# Side-chain replacements in a minibinder against THEP1

The target is the nucleoside-triphosphatase THEP1 from Clostridium.

Target sequence: MKKIFFTGERGVGKSTLLKKIIKNVDCSIGGFIQEKEFIGETKKFKVNSLYNLEESYTIGVYDADKHELHSDMNMFNVISQDVLLKSLDNRELIVLDELGFMEEKAPLFKDTVFKILNSGKPVIGVLKECDGNFVQKIARREDVQVFKIDESNRDSMEDEIFKILQKNNVKLKKKL

Starting binder sequence: MSDRILSPDDPDARWEVVVLYDDGDIVPLFGTREKLSEEEVRELVRENHPEYADAEIDVIKVRN

Computed backbone of the complex, before any changes:
Amino acid sequence: MKKIFFTGERGVGKSTLLKKIIKNVDCSIGGFIQEKEFIGETKKFKVNSLYNLEESYTIGVYDADKHELHSDMNMFNVISQDVLLKSLDNRELIVLDELGFMEEKAPLFKDTVFKILNSGKPVIGVLKECDGNFVQKIARREDVQVFKIDESNRDSMEDEIFKILQKNNVKLKKKL
Amino acid sequence: MSDRILSPDDPDARWEVVVLYDDGDIVPLFGTREKLSEEEVRELVRENHPEYADAEIDVIKVRN
């Protein structure tokens, strides 16, 4: 079973494509989507649960005035328990959008992601383009297929992804 | 090959050089043991990450 990840330059539409794909699946969805929140010169990095749509977790805060980025390692432990493990147990498709550099210092979170990847469940997600060991280790797995998204292929990629999901027994709302 | 550059996740890194994007994303390029001057940081970026030579960057403290 191939686990699917998008990569590519910022603003090329990776998360938009991912959201369009998951909107068209006919199965239960777990995992998370990351978002950013701007409050003046402060930037909050948030993880929004797809297991419980009412839950959001702040994993980092950047303060430009102090030249500081504060990562909340305890929040990664909460996400591992309340989002990832519950999704692994109770959801059919697991979404991991986006995996990047903040997780490098969160061993329980990283171990839980690998537990999901080592499972028989379908996975779709986004890998940040960075030199981090965590992201590179995922991208190099034999059961992971990485699609580099650019402007030339973004609109045509959707059909290929749906075919892979169907081969992995993910039911689709869209009729081919 | 600069021995002044560390992986961003290196435990010896006390400072990180990061790229700041308009959408609020922050991407680490490398870490350092000491706070480098702006000119030194720009030189290292040009040498090791030429695609970011003109990017908006910050030098941030690593909290461990």

All structures and binding outcomes here are computed predictions, not measurements.

## 1. N64F

The binder's last residue, N64, sits in a loop and only grazes target K105. In the model, N64F favors binding relative to the starting design, and the variant becomes the baseline.

The ring rests against target S71, M73, E104 and K105, and binder residues 7 to 9 pick up contacts with target D131 and G132. Phenylalanine probably helps by covering the methionine and the carbon stems of the charged side chains, which a small amide does poorly.

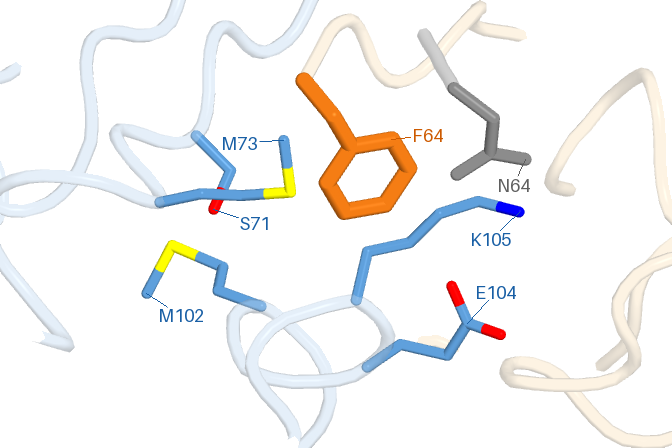
N64F near target S71, M73, E104 and K105, with the old side chain in gray overlaid on the new pose, the new one in orange and target residues in blue. Dashes in these pictures mark polar contacts in a single prediction; the discussion ignores those that don't recur across predictions.

## 2. V62A

Binder V62, on strand 3, lightly brushes target L69, S71 and F101. Given V62A, predicted binding drops sharply, and the baseline stands.

Alanine makes no lasting target contact, and binder residues 7 to 9 lose their contacts with target D131 and G132. In this background, valine's two methyl groups may help seat the strand, though such light contacts hardly explain so large a loss.

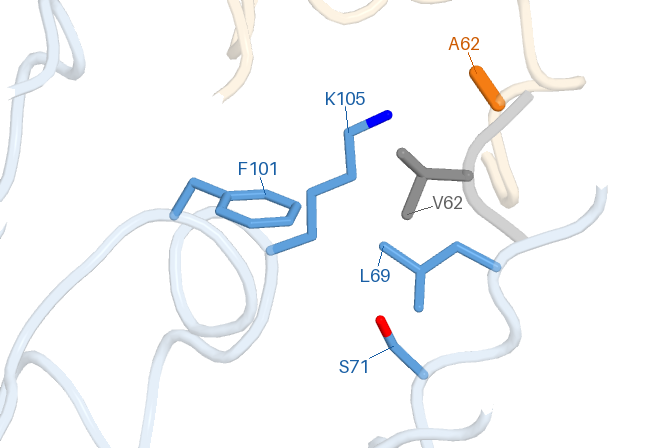
V62A beside target L69, S71, F101 and K105.

## 3. L29I

On strand 2, binder L29 makes only glancing contact with target D131. The L29I variant underperforms the baseline in predicted binding and is set aside.

Isoleucine has no steady partner on the target, and hydrogen bonds from binder S7 and D9 to the target backbone disappear. Branching closer to the main chain may shift the local packing.

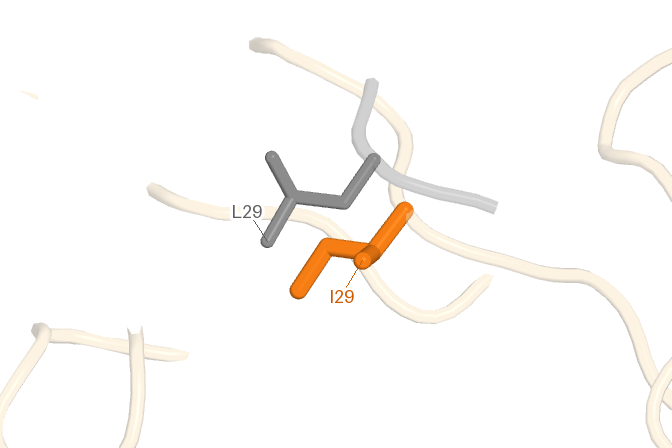
L29I, with no target residue near enough to be drawn.

## 4. I60Q and F64W

Binder I60, on strand 3, lies against target H67, while the terminal F64 meets target S71, M73, E104 and K105. As a result of I60Q and F64W, much predicted affinity is lost, and neither is kept.

The model finds no reliable placement for the binder. Glutamine may weaken a nonpolar contact, or tryptophan may be too bulky, but their effects cannot be separated.

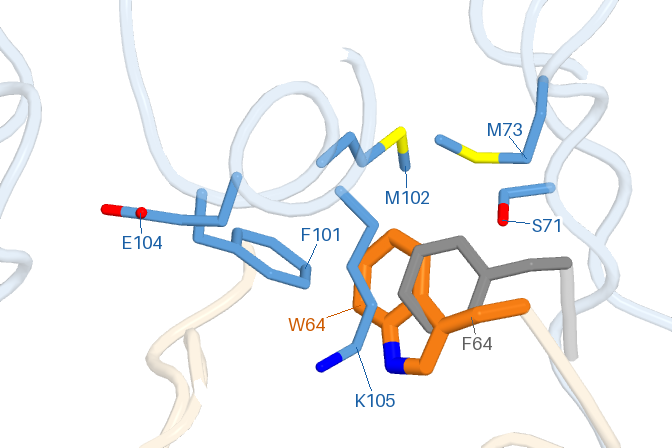
F64W among target S71, M73, F101, E104 and K105.

## 5. D25Q

Binder D25, on strand 2, forms a salt bridge with target K128, touches target R10 and K36, and lies near the target's acidic E98. Should the binder carry D25Q, its affinity is expected to fall steeply, so aspartate stays.

The binding pose becomes uncertain. A likely reason is that this mostly basic patch favors a negative charge despite E98, and glutamine is both neutral and longer.

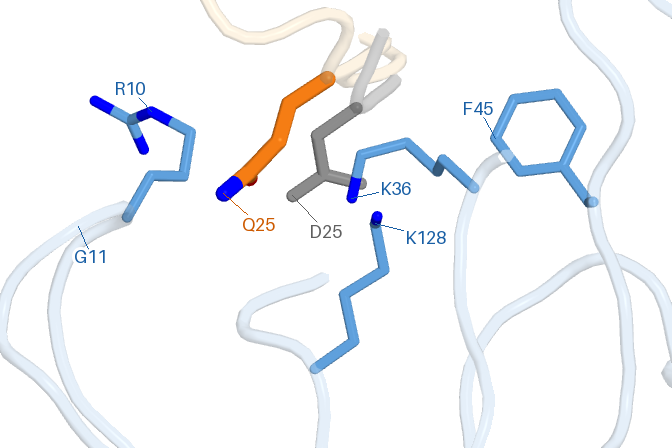
D25Q near target R10, K36 and K128.

## 6. D9H and D23V

Both positions are in binder loops. D9 contacts target E104 and G132 and hydrogen-bonds to target N133 and the backbone of F134, while D23 forms a salt bridge with target R10. Think of D9H with D23V as a large downgrade to predicted binding. The baseline is unchanged.

No trustworthy pose emerges. Losing the charge pair with R10 is a plausible cause, but histidine at position 9 could also contribute.

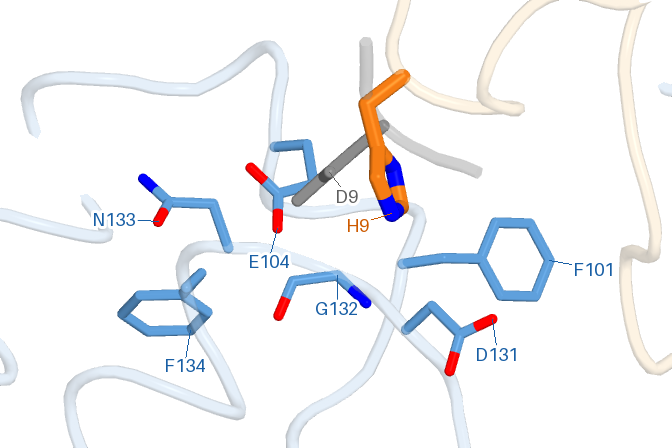
D9H beside target E104, G132, N133 and F134.

## 7. F64D

The ring of binder F64 covers target S71, M73, E104 and K105. F64D strongly disfavors modelled binding, and phenylalanine is retained.

Aspartate finds no stable contact, and binder S7 and P8 let go of target D131. A short carboxylate is costly to remove from water and presumably cannot stand in for the ring's nonpolar surface.

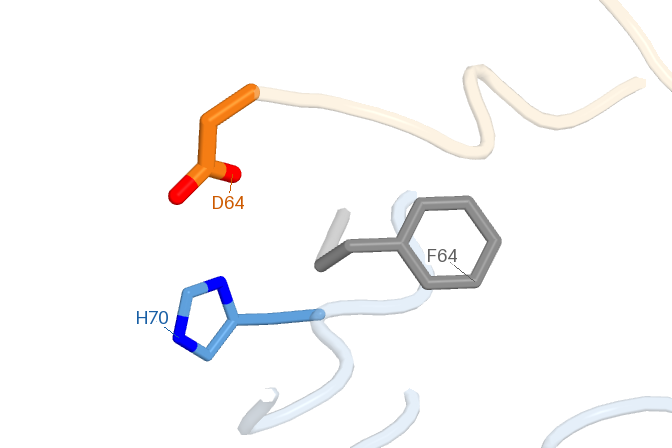
F64D near target H70, with the old binder overlaid on the new pose.

## 8. V17I and A55P

Neither binder V17, on strand 1, nor A55, in a loop, has a steady target contact. Given V17I and A55P, computed binding rises, and both join N64F in the baseline.

The new residues also stay clear of the target, so direct contacts do not explain the gain. Elsewhere, the backbones of binder P8 and D10 gain hydrogen bonds to target K105, while contacts with target D131 and G132 are lost. Fuller internal packing or a stiffer loop might change how the binder sits, but neither replacement can be credited alone.

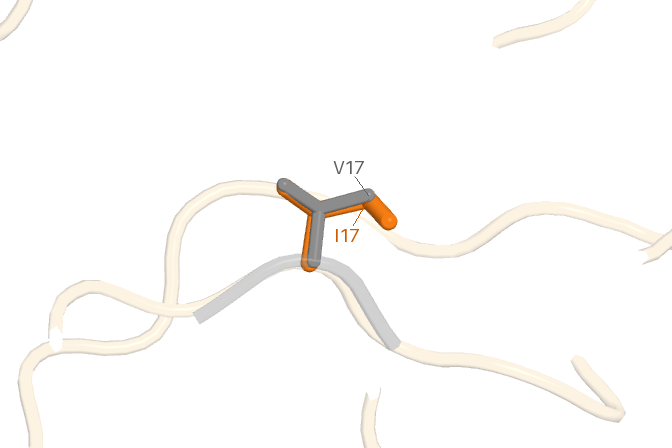
V17I, with the old binder overlaid on the new pose and no target residue close enough to draw.

## 9. D25K and R63L

Binder D25 pairs with target K128 and touches target R10. Binder R63, on strand 3, leans on target H70 and makes backbone hydrogen bonds with target L69 and S71. The variant with D25K and R63L underperforms the baseline in predicted binding and is dropped.

The binder docks differently, with K25 against target E68 and H70, and L63 against target G8, E9 and E129. Charge reversal beside a basic patch could drive the move, although the leucine may share responsibility.

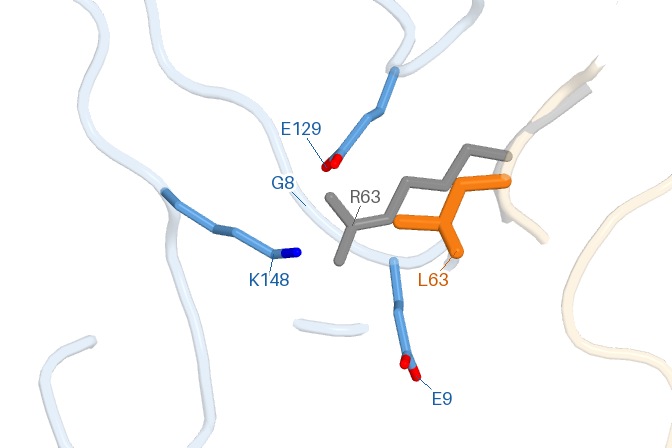
R63L near target G8, E9 and E129, with the old binder overlaid on the new pose.

## 10. R63D and F64Q

Binder R63 lies along target L69, H70 and S71, and in the present baseline F64 touches target M73, F101 and K105. As a result of R63D and F64Q, predicted affinity is lost, so neither carries forward.

D63 keeps backbone bonding to target L69 and hydrogen-bonds to target H70 and S71, whereas Q64 only skims the surface. Loss of the ring's packing seems the likelier cause, though it is not isolated here.

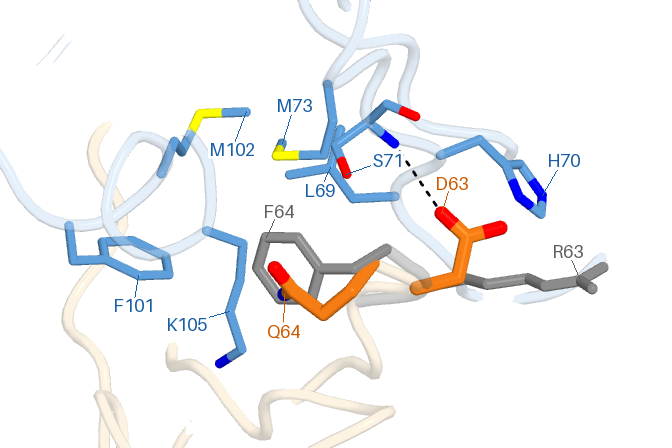
R63D and F64Q beside target L69, H70, S71, M73 and F101.

## 11. I26Y and K61G

Binder I26, on strand 2, nestles against target F45 and F101, and its backbone bonds to target K128. Binder K61, on strand 3, pairs backbone to backbone with target L69. Should the binder carry I26Y and K61G, its modelled affinity falls, and the baseline holds.

Both hydrogen bonds survive, and tyrosine also reaches target M102, but binder E38 loses its hydrogen bond to target H67. Glycine may loosen the strand, or tyrosine may fit less well despite touching more of the target.

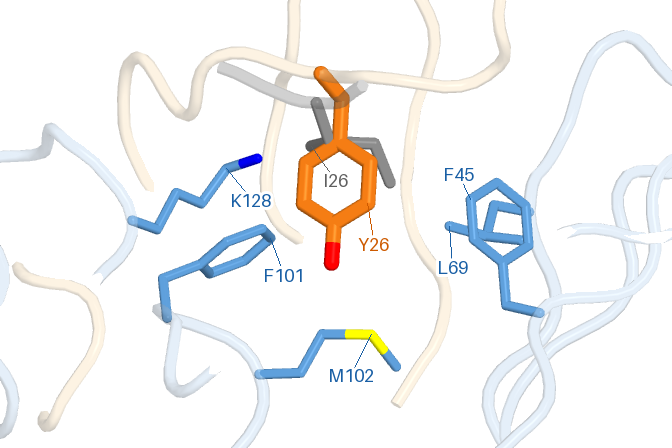
I26Y among target F45, F101, M102 and K128.

## 12. E16R and D25E

Binder E16, on strand 1, rests on target F101, and binder D25 bridges to target K128. Think of E16R with D25E as a downgrade to computed binding. Neither is adopted.

R16 adds a salt bridge to target E104, and E25 keeps the aspartate's partners, so these contacts do not explain the loss. The longer side chains may nudge the binder, as backbone hydrogen bonds from its P8 to target K105 and its R63 to target S71 are lost.

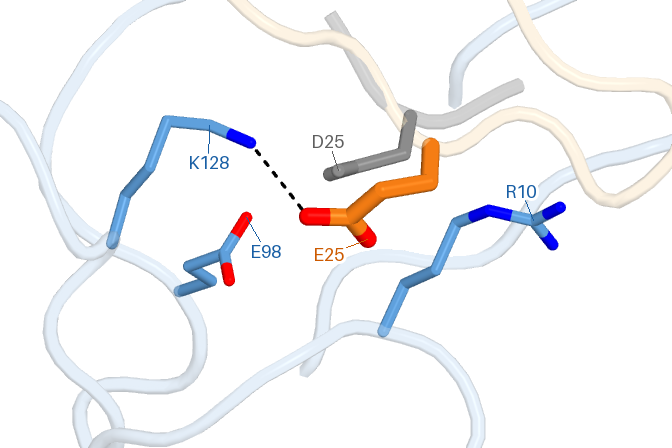
D25E beside target R10, E98 and K128.

## 13. D58N and I60Y

Binder D58, in a loop, hydrogen-bonds to target H67, and binder I60 sits against target Y62 and H67. Given D58N and I60Y, predicted binding drops a long way, and both are discarded.

N58 loses hold of the target, while Y60 spreads over target Y62, A64, H67 and E68. The lost hydrogen bond may outweigh the added packing, or the large ring may disturb the strand's alignment.

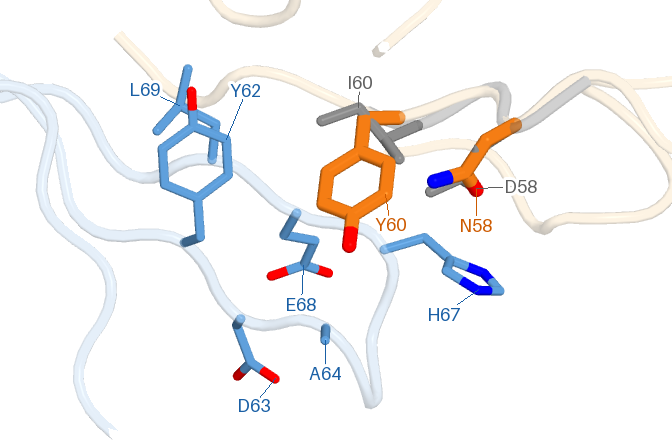
I60Y and D58N near target Y62, A64, H67 and E68.

## 14. D9A and V62A

Binder D9 now hydrogen-bonds to target N133 but lies near the like charge of target E104. Binder V62 presses on target L69 and F101. The variant with D9A and V62A outperforms the baseline in predicted binding and takes its place.

A9 settles against target F101 and E104, and A62 still touches target L69. Binder P8, W15 and F64 gain contacts with target F101, H70 and L69, respectively. Relief of charge repulsion may let the loop close over F101. V62A alone is strongly unfavorable in variant 2, so its effect appears to depend on context, which here includes V17I and A55P as well as D9A.

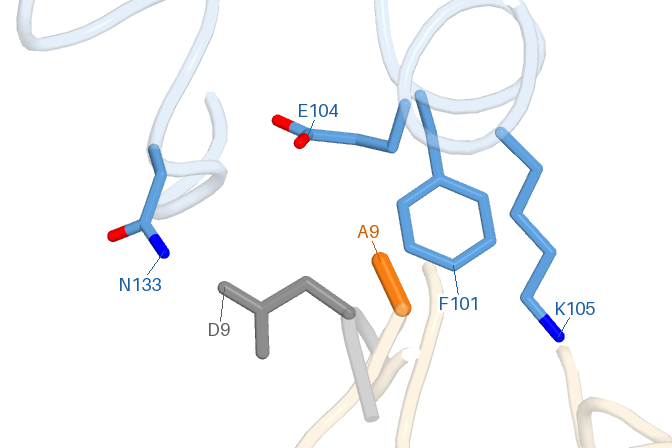
D9A beside target F101, E104, K105 and N133.

## 15. Y21L and F64R

Binder Y21, on strand 1, lies against target R10, and F64 now sits among target L69, F101 and M102. Together, Y21L and F64R strongly disfavor predicted binding, leaving the baseline as it is.

L21 still touches R10, but R64 leaves the nonpolar cluster for target K105, and binder P8 and A9 come off target F101. This suggests that a charge suits position 64 poorly, though Y21L may add to the loss.

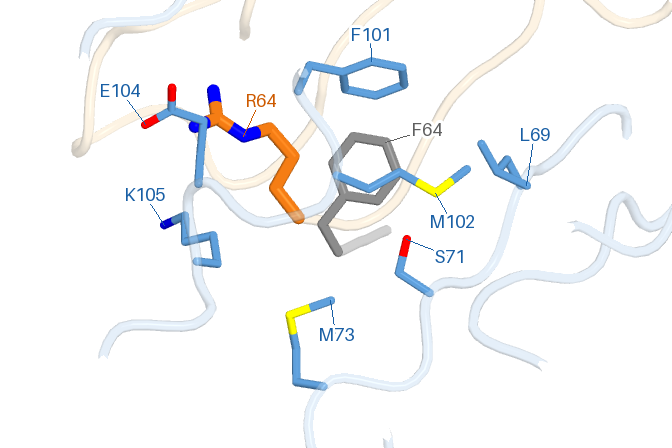
F64R near target L69, F101, M102 and K105.

## 16. G24P

Binder G24, on strand 2, is just within reach of target K36, F38, K43 and F45. As a result of G24P, a great deal of modelled affinity is lost, and glycine remains.

Proline makes fuller contact with those same residues, while binder R63 loses its packing with target H70. The cost may lie in the backbone, since glycine next to a turn can adopt angles that proline cannot.

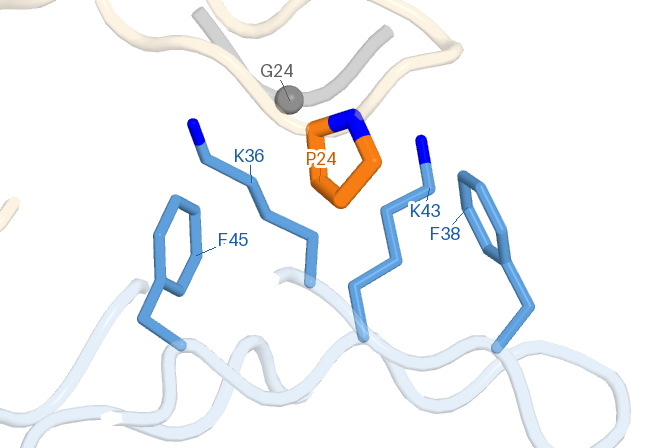
G24P beside target K36, F38, K43 and F45.

## 17. L20P

Binder L20, on strand 1, fits against target K43 and Y62. Should the binder carry L20P, its affinity is predicted to fall heavily, so leucine is kept.

Proline has no lasting target contact, and binder P8, W15 and E38 lose packing elsewhere. Lacking a backbone amide hydrogen, proline probably distorts the sheet as well as giving up leucine's reach.

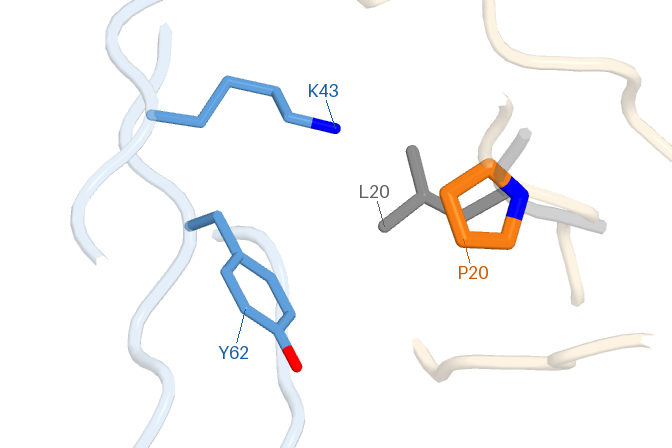
L20P near target K43 and Y62.

## What the target wants from a binder

The best design is variant 14, carrying D9A, V17I, A55P, V62A and N64F. It is predicted to bind far better than the start, and its interface is modelled with confidence.

Final binder sequence: MSDRILSPADPDARWEIVVLYDDGDIVPLFGTREKLSEEEVRELVRENHPEYADPEIDVIKARF

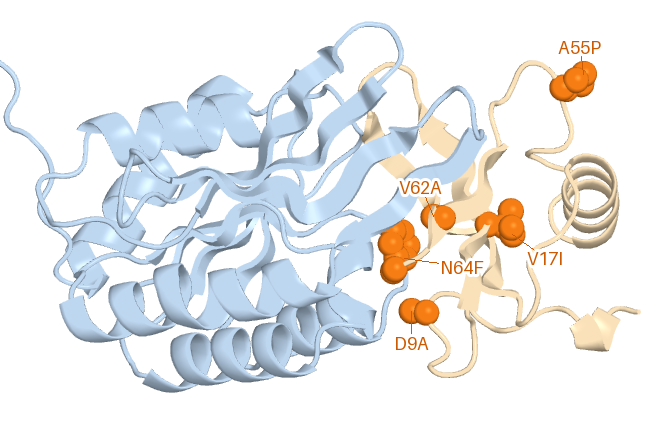
The final complex, with the target in pale blue, the binder in pale orange and side chains that differ from the start as orange spheres.

The predictions favor nonpolar cover for target F45, L69, F101 and M102, supplied by binder P8, A9, I26, P28, A62 and F64. Phenylalanine at 64 has the clearest support, as the only replacement that helps when tried alone. Alanines at 9 and 62 are supported only as a pair, as are I17 and P55 away from the interface.

Facing target R10 and K128, the predictions favor short acidic side chains at binder positions 23 and 25, with firmer evidence for 25. Along the target's strand from H67 to S71, they favor backbone pairing through binder K61 and R63, flanked by D58 and I60 at target H67. Binder L20 against target K43 and Y62, and glycine at 24, are also worth preserving.

The predictions argue against proline at binder positions 20 and 24, isoleucine at 29, loss of the acid at 25, and polar or charged residues at 64. Variants that include bulkier aromatics at 26, 60 or 64 also fare worse, though each carries a second replacement. Added contact alone is a poor guide to predicted binding at this site.